Interviewer: The target is a cyanobacterial restriction endonuclease domain-containing protein, or possibly one domain of it: MQLSATEAQQIALEFLLQDWNIPDAISDWFVVISSRLMGQYWYIVEIGIAGLPDRWYIQVYDTGECDPNYTFVSPIKSTEIDTDLGEFPAIIAEVLSSERNSR

The starting binder is a nanobody, numbered sequentially along its chain: DVQLVESGGGLVQPGGSLRLSCAASESTISDYAIAWYRQGPGEQRELVAVIISAGGTIYADSVKGRFTISRDNAKNMVYLLMSNLRPEDTAVYYCNRNYYDPWGQGTQVTVSS

Modelled complex:
Amino acid sequence: MQLSATEAQQIALEFLLQDWNIPDAISDWFVVISSRLMGQYWYIVEIGIAGLPDRWYIQVYDTGECDPNYTFVSPIKSTEIDTDLGEFPAIIAEVLSSERNSR
Amino acid sequence: DVQLVESGGGLVQPGGSLRLSCAASESTISDYAIAWYRQGPGEQRELVAVIISAGGTIYADSVKGRFTISRDNAKNMVYLLMSNLRPEDTAVYYCNRNYYDPWGQGTQVTVSS
């Protein structure tokens, strides 16, 4: 086992932030919720946005690589306009709207 | 998980003010985002305000300009200052770190019309 839970959490968070080009000033809105070691080989890291029920589930392998085919889950069904997002920083609203529509 | 306890609710007249408190008994909460939610009679729980560890805040449209969320890390507390209260603000108010964490008992706010 090459990674600690803390290392896996950091790797997953950085992967997601880079995937969406999140500015450093906005990164604190992304929160690690939990991580779970799967057997002896990788973690599943749960990431969300402060105050919202949306979740990313990202696999972090013992090599330090993330699976680019992560799972996104939300109980909020996106329609024309995501009205719950209007008070959040614009890039957060953009990311969530995109993720909710792509699944 | 962090256990949070809400307090400060009560009965107030329209236009009145209350300050709600969110306290952690066992854990330091300064590293966490904390959110207030409310659930009125027959309604779904709704987000009221969020404060992140860096101090950024957001508010629901229905409370913007009337409510202020703040944190005091030295006291390990998060507050919701509610001003110019209206009957539609009547609800049980909850604070939580994570939306899916177990909810506390909440604190009742009643604005009599």

Designer: Every structure and binding effect discussed here is computed rather than measured.

Interviewer: The first step makes two replacements in the binder's CDR2 loop, A to L at position 54 and G to A at position 56. A54 grazes the target's D28, and G56 its W29. What does the pair do to affinity?

Designer: It reduces predicted affinity sharply, and no reliable pose emerges. The added bulk may crowd the target or bend the loop, but I can't separate the two replacements. The starting design remains the parent.

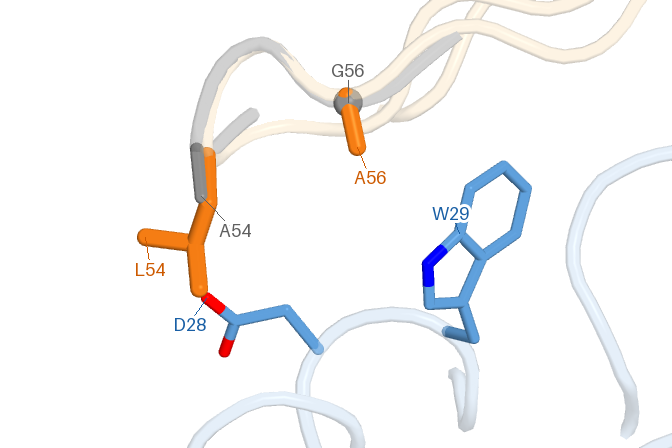
Positions 54 and 56 (A to L, G to A) are overlaid on the parent's pose near D28 and W29, with old side chains gray, new ones orange and target residues blue. Here and below, any dashes link polar atoms that lie close in one sampled model; the text counts only contacts that most of the models share.

Interviewer: Also in CDR2, take I to K at position 58 with Y to N at position 59. I58 rests against the target's W29, E87 and F88, while Y59 only skims E87. The binding consequence?

Designer: Decline, and a steep one in the prediction, with no trustworthy complex. Both side chains become more polar, and this step alone can't say which matters.

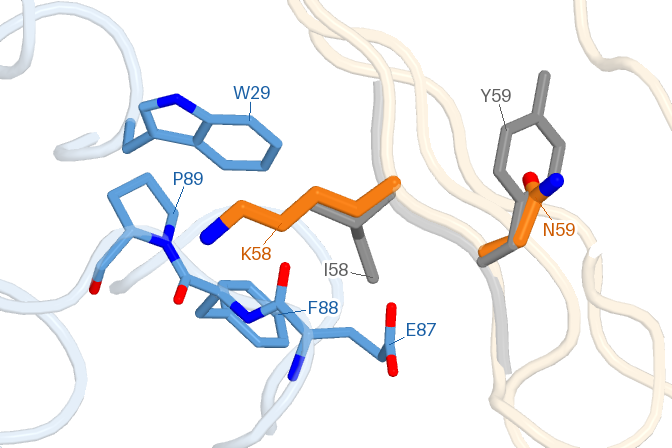
I to K at position 58 and Y to N at position 59 are overlaid on the parent's pose by W29, E87 and F88.

Interviewer: And the verdict on I to K at position 58 alone, giving up that same isoleucine?

Designer: Predicted to be highly detrimental, again without a dependable pose, so lysine is enough to do the damage. The target's E87 might seem a good partner, but the charge probably sits poorly against the rings of W29 and F88.

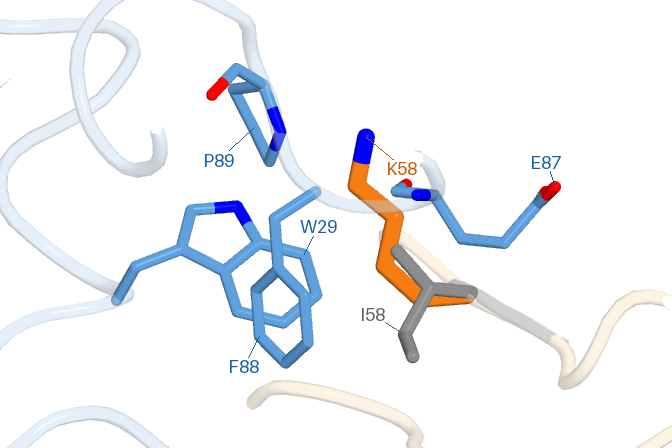
I to K at position 58 is overlaid on the parent's pose beside W29, E87, F88 and P89.

Interviewer: In CDR3, N98 touches the target's I33 and hydrogen bonds to R55. How would N to W at position 98 change engagement?

Designer: It greatly weakens modelled engagement, leaving the binder's placement uncertain. Tryptophan is probably too large for the space.

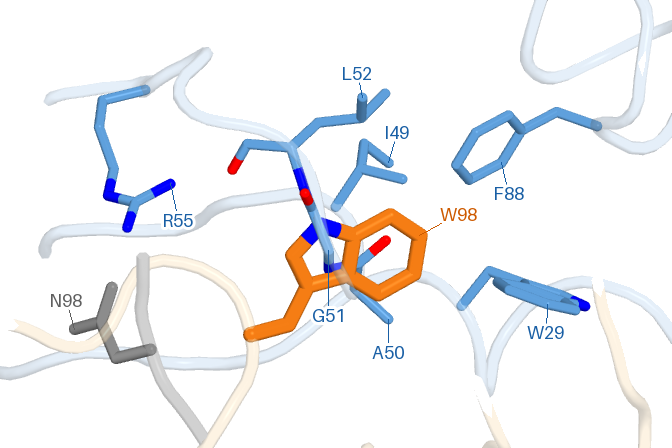
N to W at position 98 is overlaid on the parent's pose near G51, L52 and R55.

Interviewer: I52, in CDR2, lies against the target's D28 and W29. Say what I to V at position 52 does to the interaction.

Designer: It tightens the predicted interaction, and this becomes the parent. Valine keeps both contacts, the binder's S53 and the backbone of A54 gain hydrogen bonds to D28, and framework Y37 now presses on the target's G51. Removing a methyl group seems to let the loop settle closer.

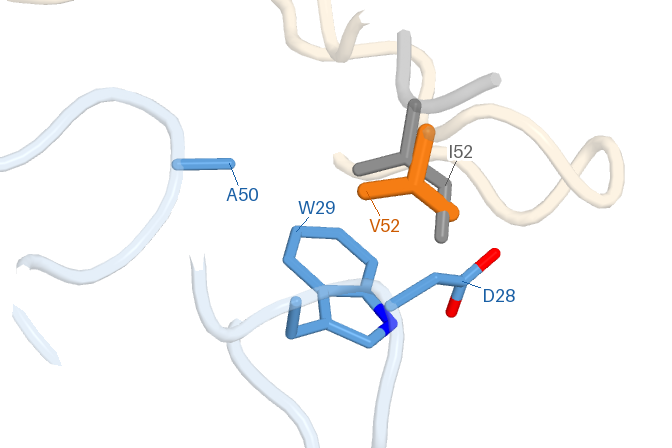
I to V at position 52 is shown with D28, W29 and A50.

Interviewer: Next come S to N at position 53 and Y to L at position 99. S53 hydrogen bonds to the target's D28, and Y99, in CDR3, covers its L52 and P53. Is this variant predicted to bind more strongly?

Designer: No, it appears to bind more weakly. Asparagine only brushes D28, and leucine keeps P53 but loses L52. Either loss could be responsible, and neither replacement is kept.

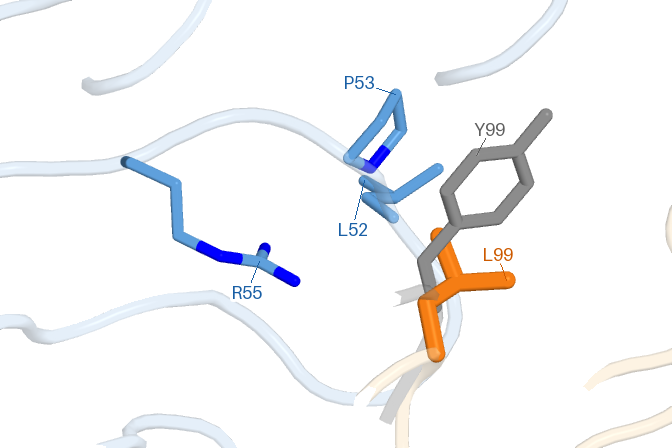
Y to L at position 99 is shown with L52, P53 and R55.

Interviewer: V50, in CDR2, sits on the target's W29 and A50. What does V to I at position 50 do to affinity?

Designer: It lowers predicted affinity, so valine stays. Isoleucine additionally reaches G51 and F88, but the binder's framework L47 loses its contact with G51. The larger residue may simply displace a neighbor.

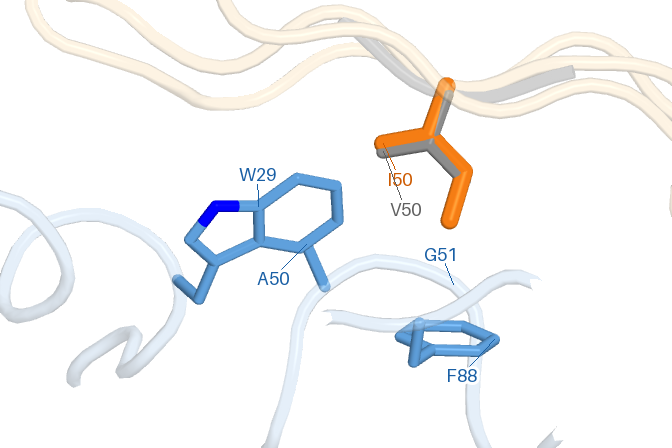
V to I at position 50 is shown among W29, A50, G51 and F88.

Interviewer: Now A to S at position 33, in CDR1, with V to A at position 52. A33 is marginally in touch with the target's V31 and A50, and V52 meets D28 and W29. A verdict on the consequence?

Designer: Decline, by the prediction, so the parent stands. Serine hydrogen bonds to the backbone of D28, but alanine retains only W29. Alanine may be too small to fill the site, though the pair doesn't isolate that.

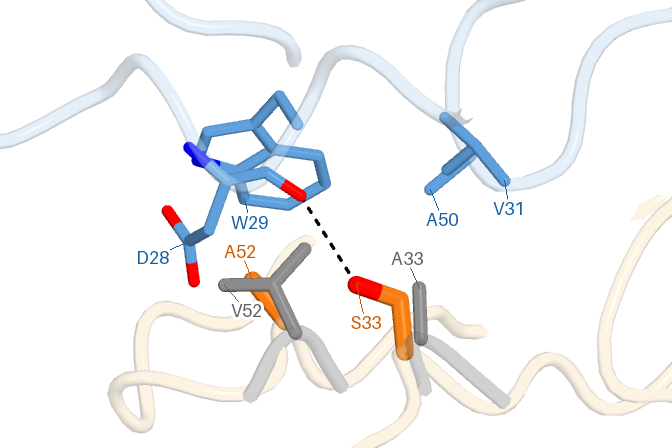
V to A at position 52 and A to S at position 33 are shown with D28, W29, V31 and A50.

Interviewer: Back to I58, against the target's W29, E87 and F88. Verdict on I to A at position 58?

Designer: Beneficial in the model, and it gives the new parent. Alanine keeps W29 and F88 and lets go of E87. The binder's A33 now meets the target's A50, and V50 reaches F88, although Y100 loses its hydrogen bond to the backbone of P53. A small nonpolar group probably lets the surfaces approach more closely here.

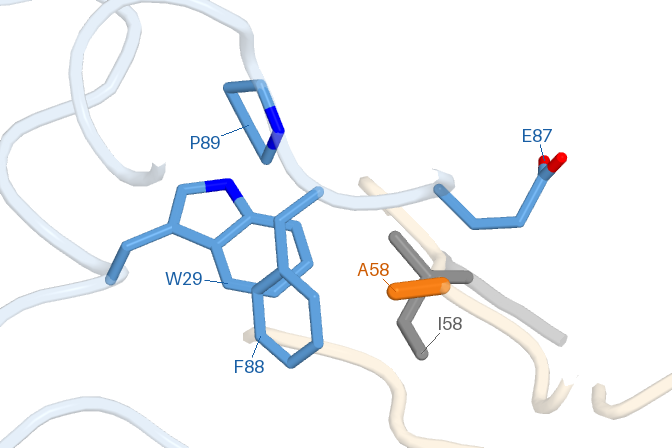
I to A at position 58 is shown with W29, E87, F88 and P89.

Interviewer: V52 still lies on the target's D28 and W29. How would V to K at position 52 change engagement?

Designer: Predicted engagement becomes far weaker, with no credible pose. Despite the acidic D28 nearby, a long charged chain apparently can't be accommodated.

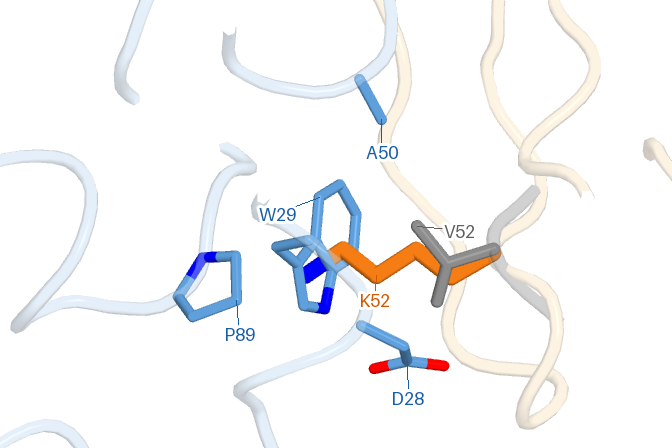
V to K at position 52 is overlaid on the parent's pose near D28, W29 and A50.

Interviewer: Say what V to M at position 52 does to the interaction, replacing that same valine.

Designer: It loosens the computed interaction severely, and again the pose is unreliable. Methionine is uncharged, so length or the loss of branching looks like the problem it shares with lysine. Valine stays.

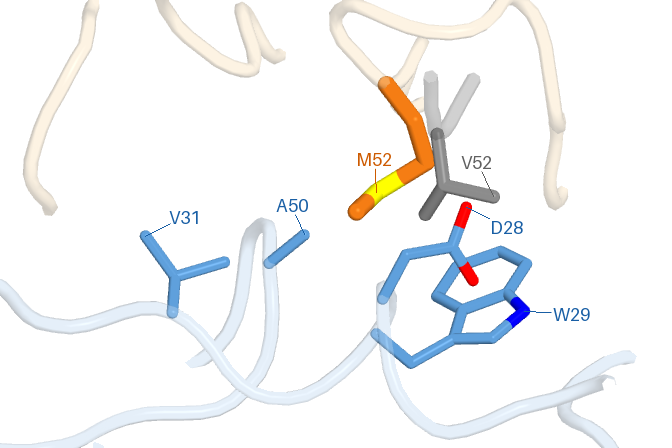
V to M at position 52 is shown with D28, W29, V31 and A50.

Interviewer: Y99 covers the target's L52 and P53. Is the variant with Y to K at position 99 predicted to bind more strongly?

Designer: No, far more weakly, and no convincing complex forms, so tyrosine stays. A flat ring suits leucine and proline surfaces, whereas lysine may both lose that fit and bring positive charge near the target's R55.

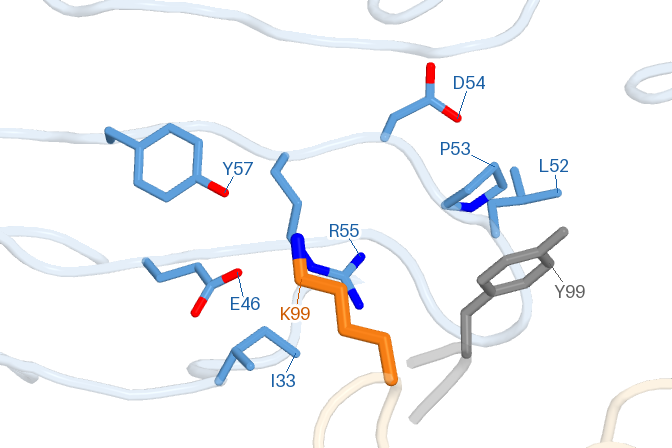
Y to K at position 99 is overlaid on the parent's pose near L52, P53, D54 and R55.

Interviewer: Consider S to R at position 53 with A to N at position 58. S53 bonds to the target's D28 through both side chain and backbone, and A58 touches W29 and F88. What happens to affinity?

Designer: Predicted affinity falls, so both are dropped. Arginine hardly reaches D28. Asparagine keeps alanine's contacts and adds E87 and a hydrogen bond to the backbone of F88, but the binder's L47 and V50 lose F88, and A33 loses the target's A50. Either the lost D28 bonds or the disturbed packing could explain it.

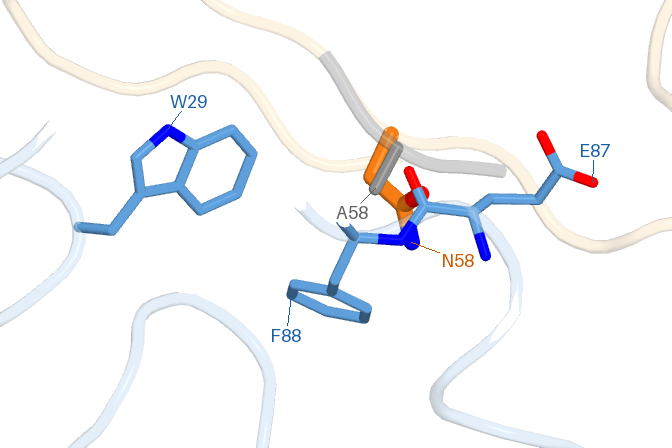
A to N at position 58 is shown with W29, E87 and F88.

Interviewer: Then A to N at position 35, in CDR1, with S to K at position 53. A35 scarcely meets the target's G51, and S53 has those bonds to D28. The consequence?

Designer: Improvement, as predicted, and both replacements enter the parent. Asparagine lies against G51 and hydrogen bonds to its backbone, which glycine leaves accessible. Lysine keeps only the backbone bond to D28, and the binder's Y100 regains its bond to P53. Meanwhile A33, V50 and N98 lose contact with the target's A50, F88 and I33, respectively. The new G51 bond is a plausible cause, but neither replacement can take the credit alone.

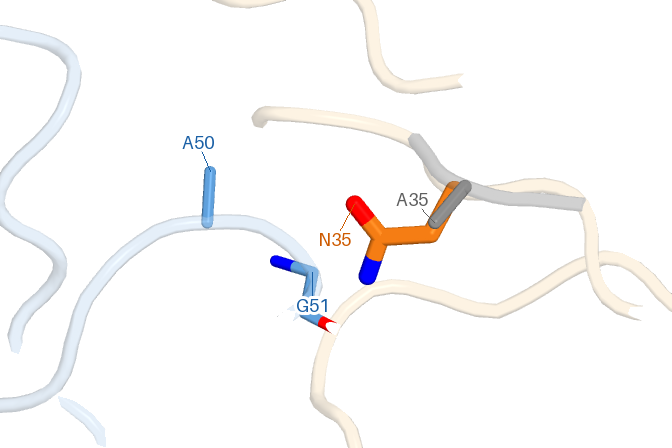
A to N at position 35 is shown with A50 and G51.

Interviewer: With N35 now bonded to the target's G51, what's the verdict on N to Y at position 35?

Designer: Strongly detrimental in the prediction, with no pose to rely on. The ring probably can't fit where the small amide does, so asparagine stays.

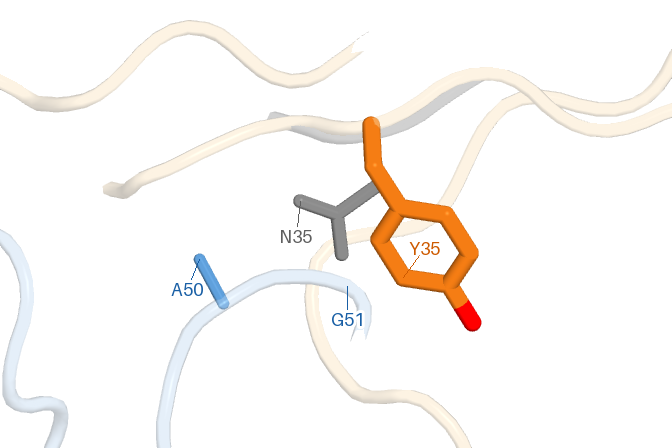
N to Y at position 35 is shown beside A50 and G51.

Interviewer: How would V to I at position 52, restoring the original residue against the target's D28 and W29, change engagement?

Designer: It weakens predicted engagement, so the parent keeps valine. Isoleucine touches the same residues, but the backbone of the binder's A54 loses its bond to D28. That mirrors the earlier step and suggests the extra methyl holds the loop away.

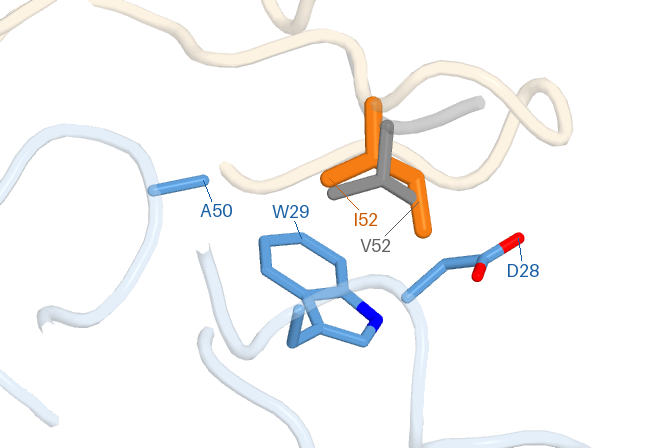
V to I at position 52 is shown with D28, W29 and A50.

Interviewer: A33 just grazes the target's V31 and A50. Say what A to S at position 33 does on its own.

Designer: Nothing notable; the predicted interaction holds, and alanine stays. Serine makes only glancing contact with D28, V31 and A50. This points to alanine at position 52 as the likelier cause of the earlier paired decline, although the parent has since changed.

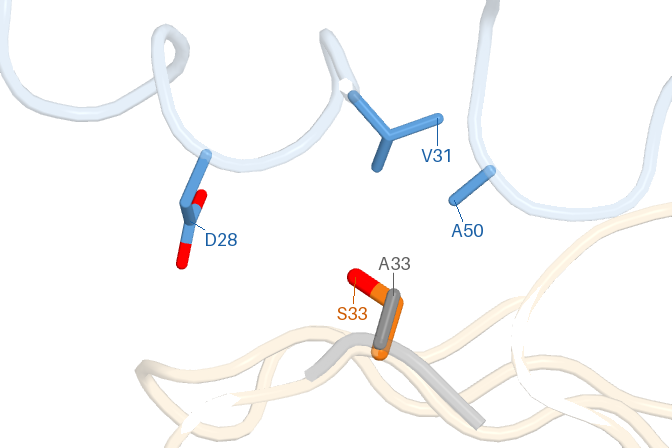
A to S at position 33 is shown with D28, V31 and A50.

Interviewer: N98 is now only lightly touching the target's V31 and I33. Is the variant with N to V at position 98 predicted to bind more strongly?

Designer: No, it appears comparable, and the parent is unchanged. Valine settles against I33 without an evident gain. The position seems to accept compact residues, polar or not.

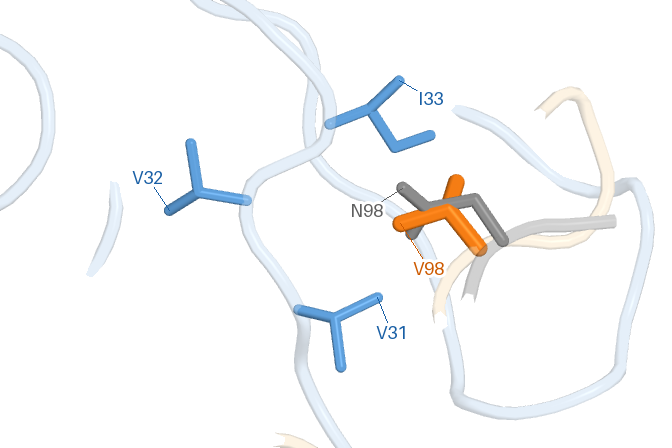
N to V at position 98 is shown with V31, V32 and I33.

Interviewer: A58 rests on the target's W29 and F88. What does A to P at position 58 do to affinity?

Designer: It reduces predicted affinity drastically, leaving no well-defined pose. Proline is small and nonpolar too, but it restricts the backbone and lacks an amide hydrogen, which may distort this stretch of the binder.

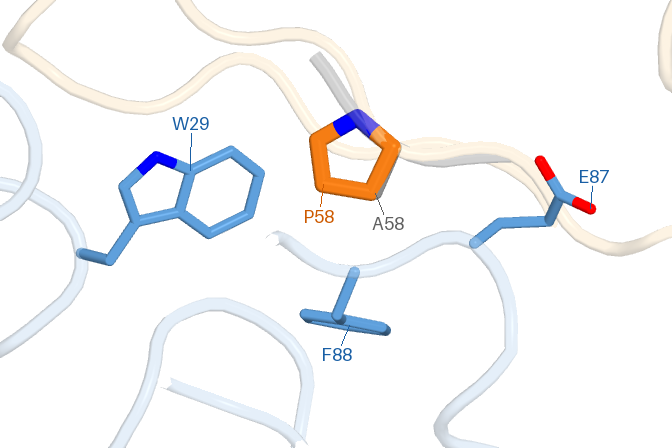
A to P at position 58 is overlaid on the parent's pose by W29, E87 and F88.

Interviewer: Which design comes out best overall?

Designer: The one carrying N35, V52, K53 and A58. It has a confidently modelled interface and is predicted to bind far better than the start: DVQLVESGGGLVQPGGSLRLSCAASESTISDYAINWYRQGPGEQRELVAVIVKAGGTAYADSVKGRFTISRDNAKNMVYLLMSNLRPEDTAVYYCNRNYYDPWGQGTQVTVSS

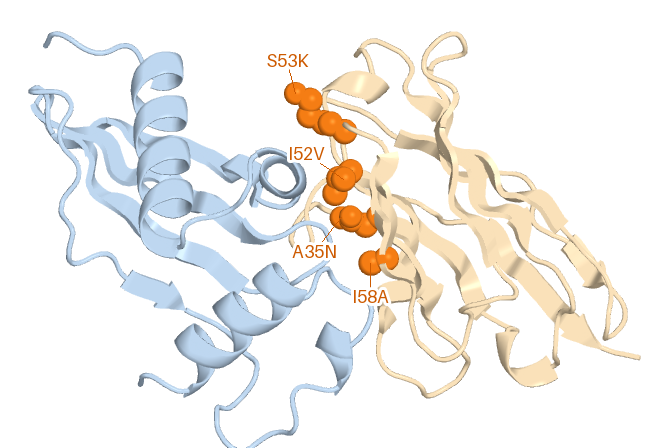
The final complex is shown with the target pale blue, the binder pale orange and the side chains that differ from the start as orange spheres.

Interviewer: So what does this target want from a binder?

Designer: The predictions favor compact nonpolar side chains around the target's W29 and F88: valine at binder positions 50 and 52 and alanine at 58, alongside L47. That close fit appears to let the backbone at 53 and 54 hydrogen bond to the target's D28.

The best design meets the backbone of the target's G51 with hydrogen bonds from N35 and Y37. Its aromatic Y99 and Y100 cover the target's L52, P53 and R55, and framework K64 forms a salt bridge with E87. The binder's D61 sits near that same acid, a possible repulsion that remains untested.

The predictions disfavor anything larger than valine at 50 or 52, large rings at 35 or 98, proline at 58, and lysine at 52, 58 or 99, even with a target acid nearby. Positions 33 and 98 tolerate modest changes. Throughout, they favor a side chain that lets its neighbors sit close over one that merely touches more of the target.